Side-chain swaps in a minibinder against a SIS domain-containing protein

The target is a SIS domain-containing protein from Pseudomonadota, possibly a single domain of it: MIYKKLAEDYFLAFINTLRRIDVSELVRVINEIELAVSNGRSIYVMGNGGSSSTASHIQSDLGNTVYQLKGKRINIHCLSDNVATITAIANDYSYDLIYVRQLQGIINNGDLVIAISGSGNSRNIINAVVYAKSVQANIVAMTGYDGGEIMKFADIHLNVPIDNMQISEDIHLLFNHLITHVLNLSNKEFCRDC

The starting binder is: GRRRSRDDEEELEKLLDEIEEEMEKGFEDPEALIEIFIRLHKLFADNEDVKLAISELMVALIMDPDDEEVQRELRELAERLRR

Predicted starting complex, target first:
């Protein structure tokens, strides 16, 4: 039966890909989250398909599990969560505009965007990121494969360097849990020093 | 939105010329184009529909600067912004 071999190949590919991840880029993301929160800025997160679930998970982990940093509430919004809004924008305008329309008139200079696109080429994600960049928000992009076109606009680029969508998405969720873990430890250290 | 001053109109023409220059270079420096669009966004700070149109054009220029439809959209945007 080849199923055991195929499963083992997946684990090996995952482990080898994980070894190639640049922890320094993860630290930069943590620093950007802390900076946004310390400056009273909003965080916006978005993704398509399975990455919409990851974006929703990030909102829950940062907004509710971590909750605050150095006494300041984390203000985070997942643009992938409201089906009524998404379908209204797609029907009335375009599916390419489902995220950028939610940012228009709301996102400000210094806000943070966390954009999740396995291919790095999703039109609705790129439109939102370009708009956010043009109003001087800061951009974190989480990608797979070769990183795609979104890397041109990202201030921090967390690329999972593998031609495998599932492994890319697994590692994007791992990034969320790692960031949540580190921020919770940092909060415990801050409270002891208060 | 608000009525533009003569200085704002001069800045608009300068920015549109700079965009054309970057397109003629074959879009070799996307950071330069983004900086031009940031300055253009500031001129239209009170008009969210214009800012979105600018951003959509910037994406189109970055993805395919030689597209004849994109070049026509640039000219149409320039005419709209001058009004």
């Amino acid at each position: 039966m080849i199923y055991k071999k195929l499963a083992e190949d997946y684990f090996l590919a995952f482990i080898n890909t994980l070894r190639r991840i640049d922890v320094s880029e993860l630290v930069r993301v943590i620093n950007e989250i802390e900076l946004a929160v310390s400056n009273g800025r909003s965080i916006y997160v978005m993704g398509n398909g399975g990455s919409s679930s990851t974006a929703s998970h990030i909102q829950s982990d940062l907004g509710n599990t971590v909750y605050q940093l150095k006494g300041k509430r984390i203000n985070i919004h997942c643009l992938s969560d409201n089906v009524a809004t998404i379908t209204a924008i797609a029907n009335d305008y375009s599916y390419d505009l489902i995220y950028v329309r939610q940012l228009q008139g709301i996102i400000n200079n210094g806000d943070l965007v966390i954009a999740i696109s396995g291919s790095g080429n999703s039109r609705n994600i790129i439109n939102a990121v370009v708009y956010a960049k043009s109003v001087q928000a800061n951009i974190v992009a989480m990608t797979g494969y070769d990183g795609g076109e979104i890397m041109k606009f990202a201030d921090i680029h967390l690329n999972v360097p593998i031609d495998n969508m599932q492994i890319s998405e697994d590692i994007h969720l791992l990034f969320n849990h790692l960031i949540t873990h580190v921020l919770n430890l940092s909060n415990k250290e801050f409270c002891r020093d208060c | 939105g608000r009525r533009r001053s003569r200085d704002d109109e001069e800045e608009l023409e300068k920015l549109l010329d700079e965009i054309e220059e970057e397109m003629e270079k074959g879009f070799e420096d996307p950071e330069a184009l983004i900086e031009i669009f940031i300055r253009l966004h500031k001129l239209f700070a009170d008009n969210e529909d214009v800012k979105l149109a600018i951003s959509e054009l910037m994406v189109a220029l970055i993805m395919d600067p030689d597209d004849e439809e994109v070049q026509r959209e640039l000219r149409e945007l320039a005419e709209r912004l001058r009004r």

All structures and binding outcomes here are computed predictions, not measurements.

1. How would S55T change the binder's engagement with the target? Result: It is predicted to strengthen engagement. The starting binder has no reliably modelled position on the target, whereas the mutant docks with Thr55, in its third helix, against the target's Val130. Threonine's extra methyl group plausibly suits that nonpolar neighbour. This mutant becomes the template, the best design so far, on which further swaps are made.

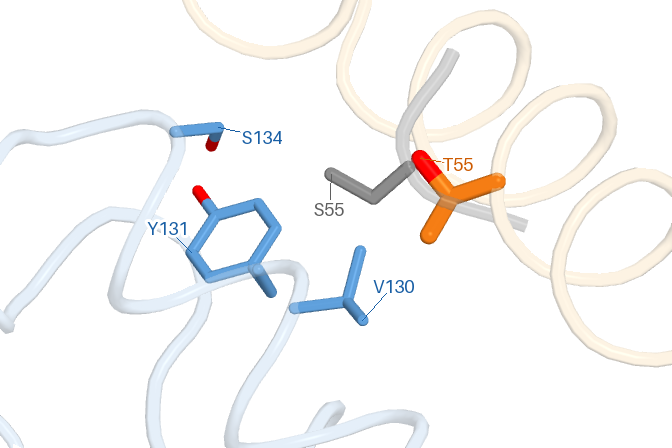
S55T near the target's Val130, Tyr131 and Ser134, with the old side chain gray, the new one orange and target residues blue. In every panel, a dashed line is a polar contact in that particular model; the description keeps to bonds found in a majority of the models.

2. Up, down, or flat: binding after I38L? Result: Down, in the prediction. Ile38, in the binder's second helix, rests against the target's Ser134 and Gln136, but with leucine the complex cannot be modelled reliably. The two side chains are the same size, so shape may matter: isoleucine branches next to the backbone, leucine one carbon farther out. Ile38 stays.

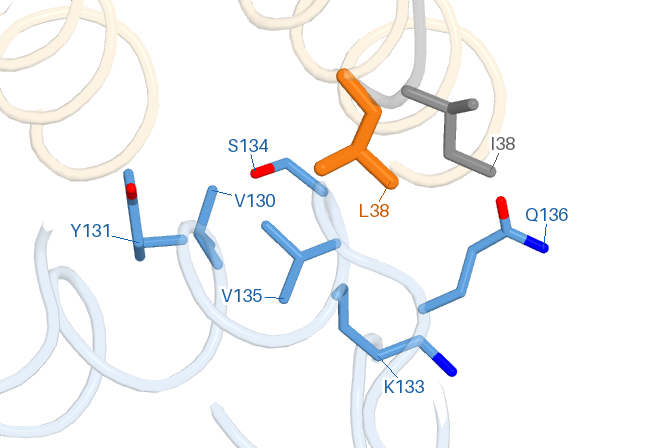
I38L laid onto the template's pose, near the target's Lys133, Ser134 and Gln136.

3. Does the E56Y/I62Y mutant lose or gain affinity relative to the template? Result: It loses predicted affinity. Both swaps lie in the third helix. Glu56 touches the target's Leu97 and sits near the like-charged Asp96; Tyr56 removes that repulsion and contacts both. Tyr62 keeps Ile62's contact with the target's Phe153 and adds a hydrogen bond to Glu149. Elsewhere, the binder's Pro30 gains Phe153, but Ile38, Val59 and Met63 lose the target's Gln136, Ile126 and Asn121, respectively. The larger rings may shift the binder enough to outweigh the local gains, though neither swap can be blamed separately. Both are dropped.

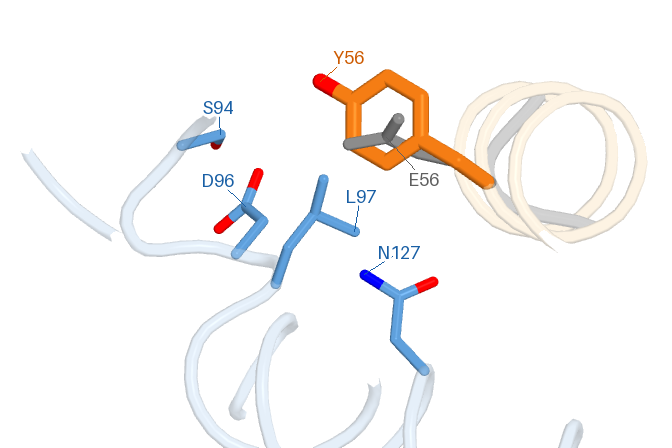
E56Y near the target's Asp96, Leu97 and Asn127.

4. How does L52W change binding? Result: It sharply erodes predicted binding. Leu52, in the third helix, nestles among the target's Leu97, Val100 and Gln104. With tryptophan there, no dependable binding position emerges. Its rigid double ring is probably too bulky for the space, and the template keeps Leu52.

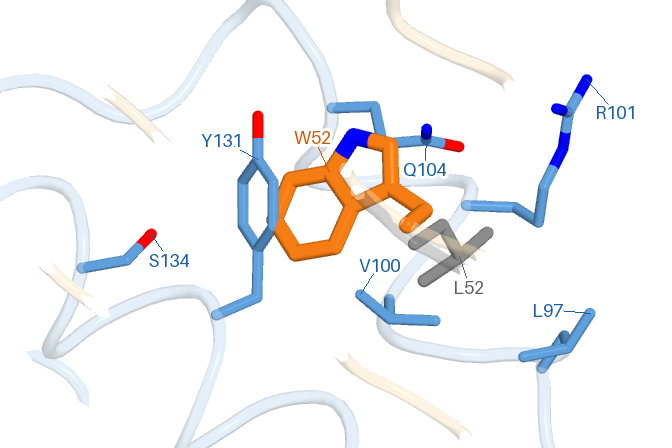
L52W laid onto the template's pose, near the target's Leu97, Val100 and Gln104.

5. How would I38V change engagement with the target? Result: It leaves predicted engagement about unchanged. Val38 still reaches the target's Gln136 but gives up Ser134. Valine is one carbon smaller than isoleucine and shares its branching near the backbone, which may explain why it is tolerated where leucine is not. With no clear gain, Ile38 stays.

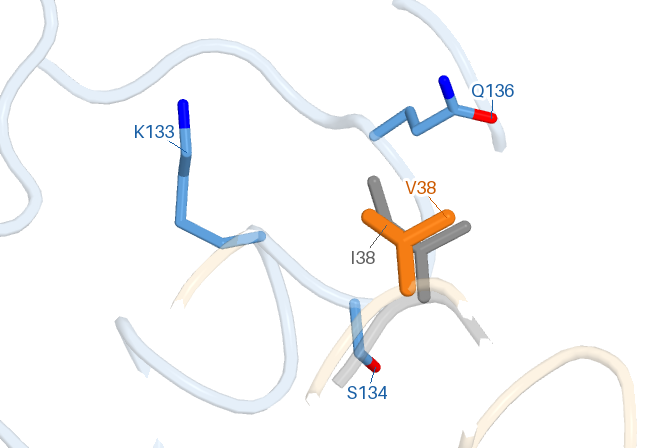
I38V near the target's Lys133, Ser134 and Gln136.

6. Up, down, or flat: binding after E28Y/F37H? Result: Far down, by prediction. Glu28 lies in a binder loop and makes no lasting contact with the target, while Phe37, in the second helix, lies against the target's Val130 and Ser134. The mutant has no convincing docked position. A smaller, polar histidine may cover Val130 poorly, but the loop swap could also be responsible. Neither is kept.

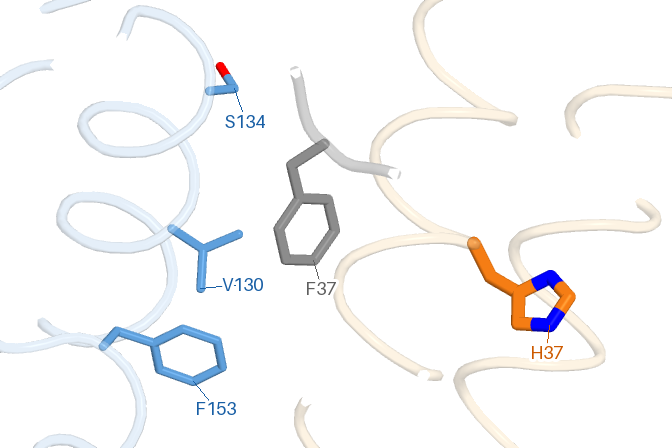
F37H laid onto the template's pose, near the target's Val130, Ser134 and Phe153.

7. Does the I38S mutant lose or gain affinity? Result: It is predicted to lose affinity. Ser38 only grazes the target's Ser134 and Gln136. The binder's Phe37 also loses the target's Val130, although Val59 picks up Asn127. Together with the leucine and valine mutants, this suggests that position 38 needs nonpolar bulk branched close to the backbone. The template is unchanged.

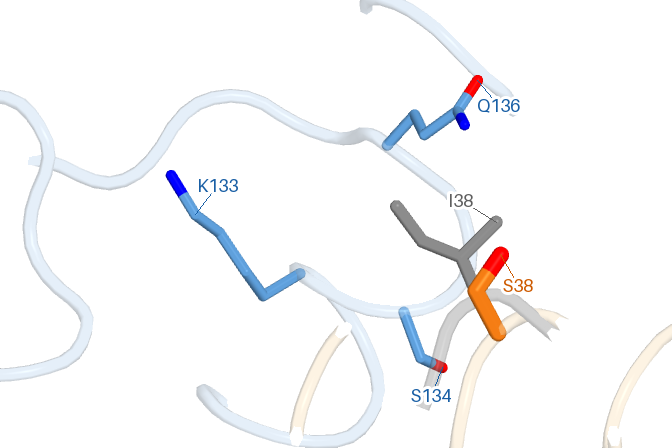
I38S near the target's Lys133, Ser134 and Gln136.

8. Briefly, what does H41R do to binding? Result: It severely erodes modelled binding. His41, in the second helix, sits against the target's Ser134 and Val135, and the arginine mutant cannot be placed with any certainty. A long, positively charged side chain may fit poorly where a compact ring meets these small, uncharged residues. His41 stays.

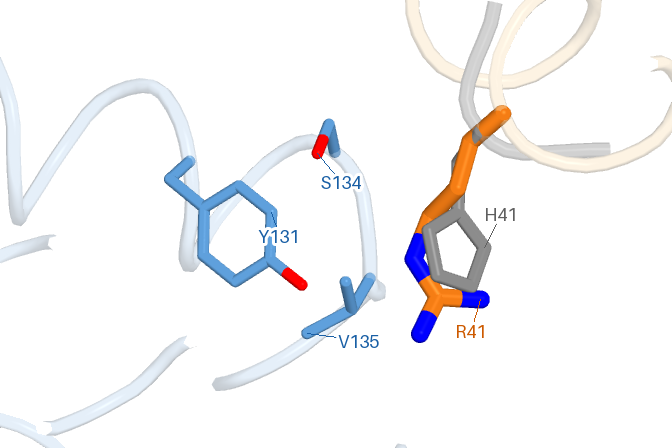
H41R near the target's Tyr131, Ser134 and Val135.

9. How would L52M change engagement with the target? Result: It strengthens computed engagement. Met52 keeps leucine's contacts with the target's Val100 and Gln104 and trades Leu97 for Tyr131. Methionine is nonpolar, slender and flexible, so it can probably adapt to a space that tryptophan cannot. The mutant becomes the template, carrying Met52 and Thr55.

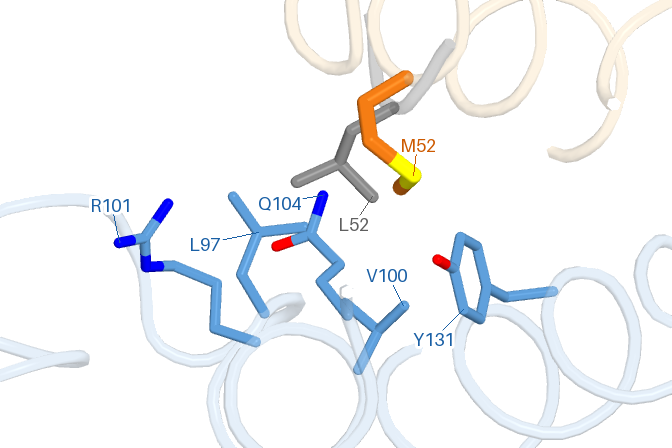
L52M near the target's Leu97, Val100, Gln104 and Tyr131.

10. Up, down, or flat: binding after K51F? Result: Steeply down, as modelled. Lys51, in the third helix, lies along the target's Tyr131. Phenylalanine might seem a natural partner for that ring, yet the mutant finds no reliable placement. The contacts do not explain why. The template keeps Lys51.

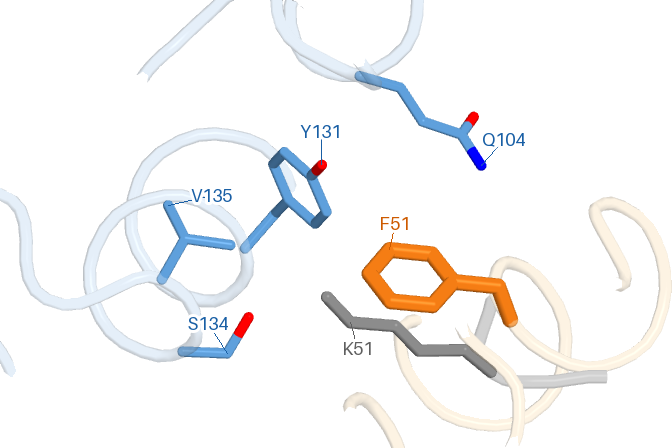
K51F near the target's Gln104, Tyr131, Ser134 and Val135.

11. Does the K51F/T55S mutant lose or gain affinity relative to the template? Result: It gains a great deal of predicted affinity. Phe51 meets the target's Tyr131, as lysine does, and also Ser134. Ser55, like Thr55 in the template, only brushes the target's Val130. The binder's His41 now touches Tyr131 and hydrogen-bonds to it, and Glu48 also leans on that ring, while Met52 lets go of it.

This mutant differs from the previous one only at position 55, so the effect of Phe51 depends on that neighbour, one helical turn away. Perhaps threonine's methyl group, helpful alongside Lys51, crowds the arrangement that the phenyl ring needs. The new template carries Phe51, Met52 and the original Ser55.

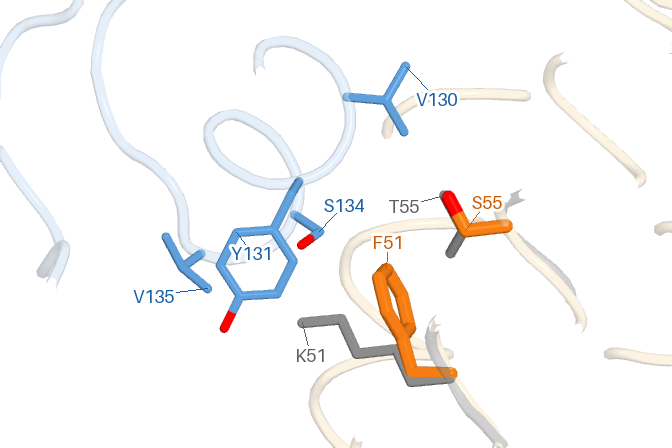
K51F/T55S near the target's Val130, Tyr131, Ser134 and Val135.

12. In short, how does F27A/H41F change binding? Result: It greatly erodes predicted binding. Phe27, in a binder loop, makes only glancing contact with the target's Lys152, whereas His41 touches Tyr131, Ser134 and Val135. The mutant has no trustworthy docked position. Phenylalanine cannot make histidine's hydrogen bond to Tyr131, a plausible cause, but losing the Phe27 ring could also unsettle the loop. Both swaps are discarded.

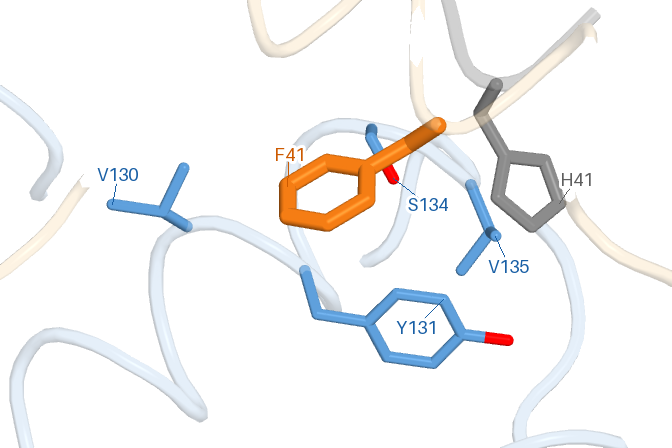
H41F near the target's Tyr131, Ser134 and Val135.

13. How would E28L change engagement with the target? Result: It is predicted to weaken engagement greatly. Glu28 has no persistent partner on the target, yet with leucine the binder no longer docks reliably. Interface contacts do not account for this; an effect on the binder's own loop is possible. It also means that the earlier E28Y/F37H outcome cannot simply be assigned to His37. Glu28 stays.

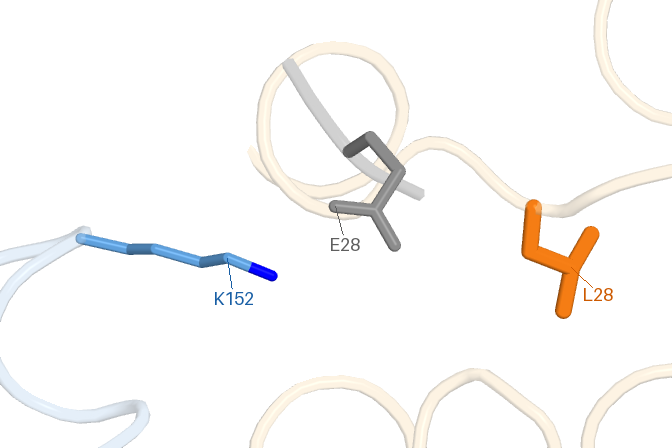
E28L laid onto the template's pose, near the target's Lys152.

14. Up, down, or flat: binding after I34T? Result: Far down, in the prediction. Ile34, in the second helix, lies against the target's Lys133 and Phe153, and with threonine the binder's placement becomes uncertain. Threonine keeps the branching but is smaller and polar, so it probably covers the phenyl ring and lysine's carbon chain less well. Ile34 stays.

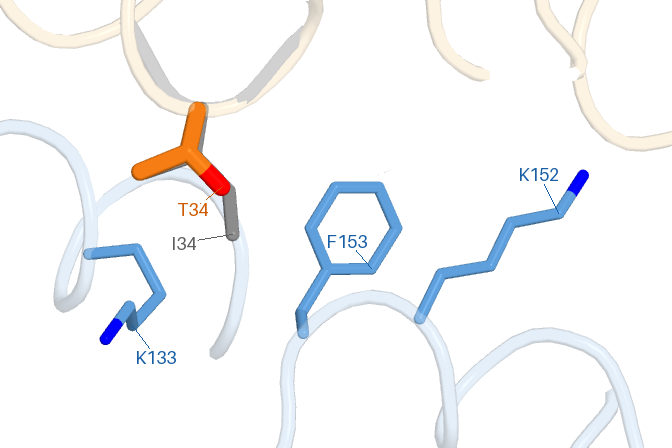
I34T laid onto the template's pose, near the target's Lys133, Lys152 and Phe153.

15. Does the E28D/I34A mutant lose or gain affinity? Result: It loses much of its predicted affinity. Asp28, like Glu28, forms no lasting contact with the target. Ala34 still touches the target's Lys133 but no longer reaches Phe153. That agrees with a need for nonpolar bulk at position 34, although the shortened loop side chain may contribute too. Neither swap is kept.

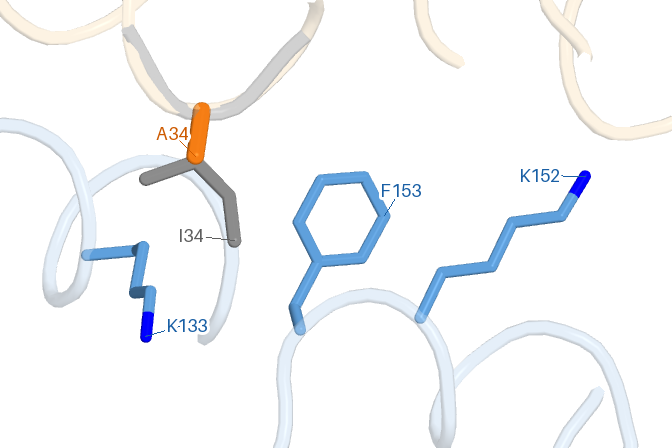
I34A near the target's Lys133, Lys152 and Phe153.

The best design overall is mutant 11, which differs from the start by K51F/L52M. It has a confidently modelled interface and is predicted to bind far better than the starting binder. Its sequence is: GRRRSRDDEEELEKLLDEIEEEMEKGFEDPEALIEIFIRLHKLFADNEDVFMAISELMVALIMDPDDEEVQRELRELAERLRR

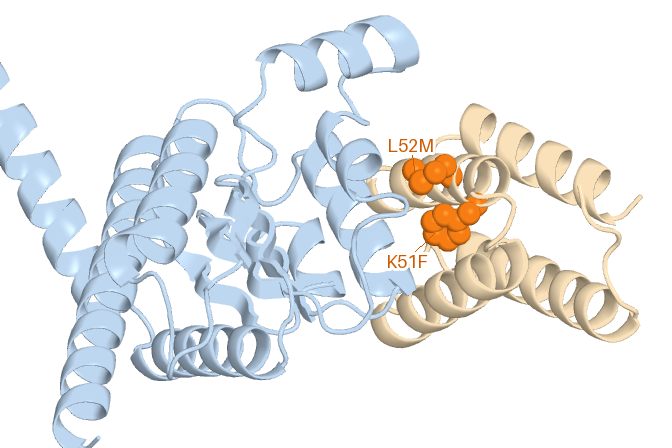
The whole final complex, with the target pale blue, the binder pale orange and side chains that differ from the start as orange spheres.

The predictions favor a binder that lays two helices across the target's helical stretch from Ile126 to Val135, with particular attention to Tyr131. The binder's Phe51 lies against that ring, while His41 and Glu48 hydrogen-bond to it, Glu48 also bonding to the target's Gln104. Phe51 is favored when paired with a small serine at 55, and flexible Met52 suits the target's Val100 and Gln104.

The rest of the favored interface is largely nonpolar. In the second helix, Ile34 and Phe37 cover the target's Phe153, Pro30 meets Lys152, and isoleucine or valine at 38 reaches Gln136. In the third, Val59 covers the target's Ile126 and Val130, Ile62 meets Phe153, and Met63 meets Asn121, Arg123 and Ile126, though these three binder positions are never changed on their own.

The predictions disfavor tryptophan at 52, arginine at 41, leucine or serine at 38, threonine at 34, tyrosines at 56 and 62 together, and Phe51 combined with Thr55. They also favor leaving Glu28 in place, even though it has no lasting contact with the target.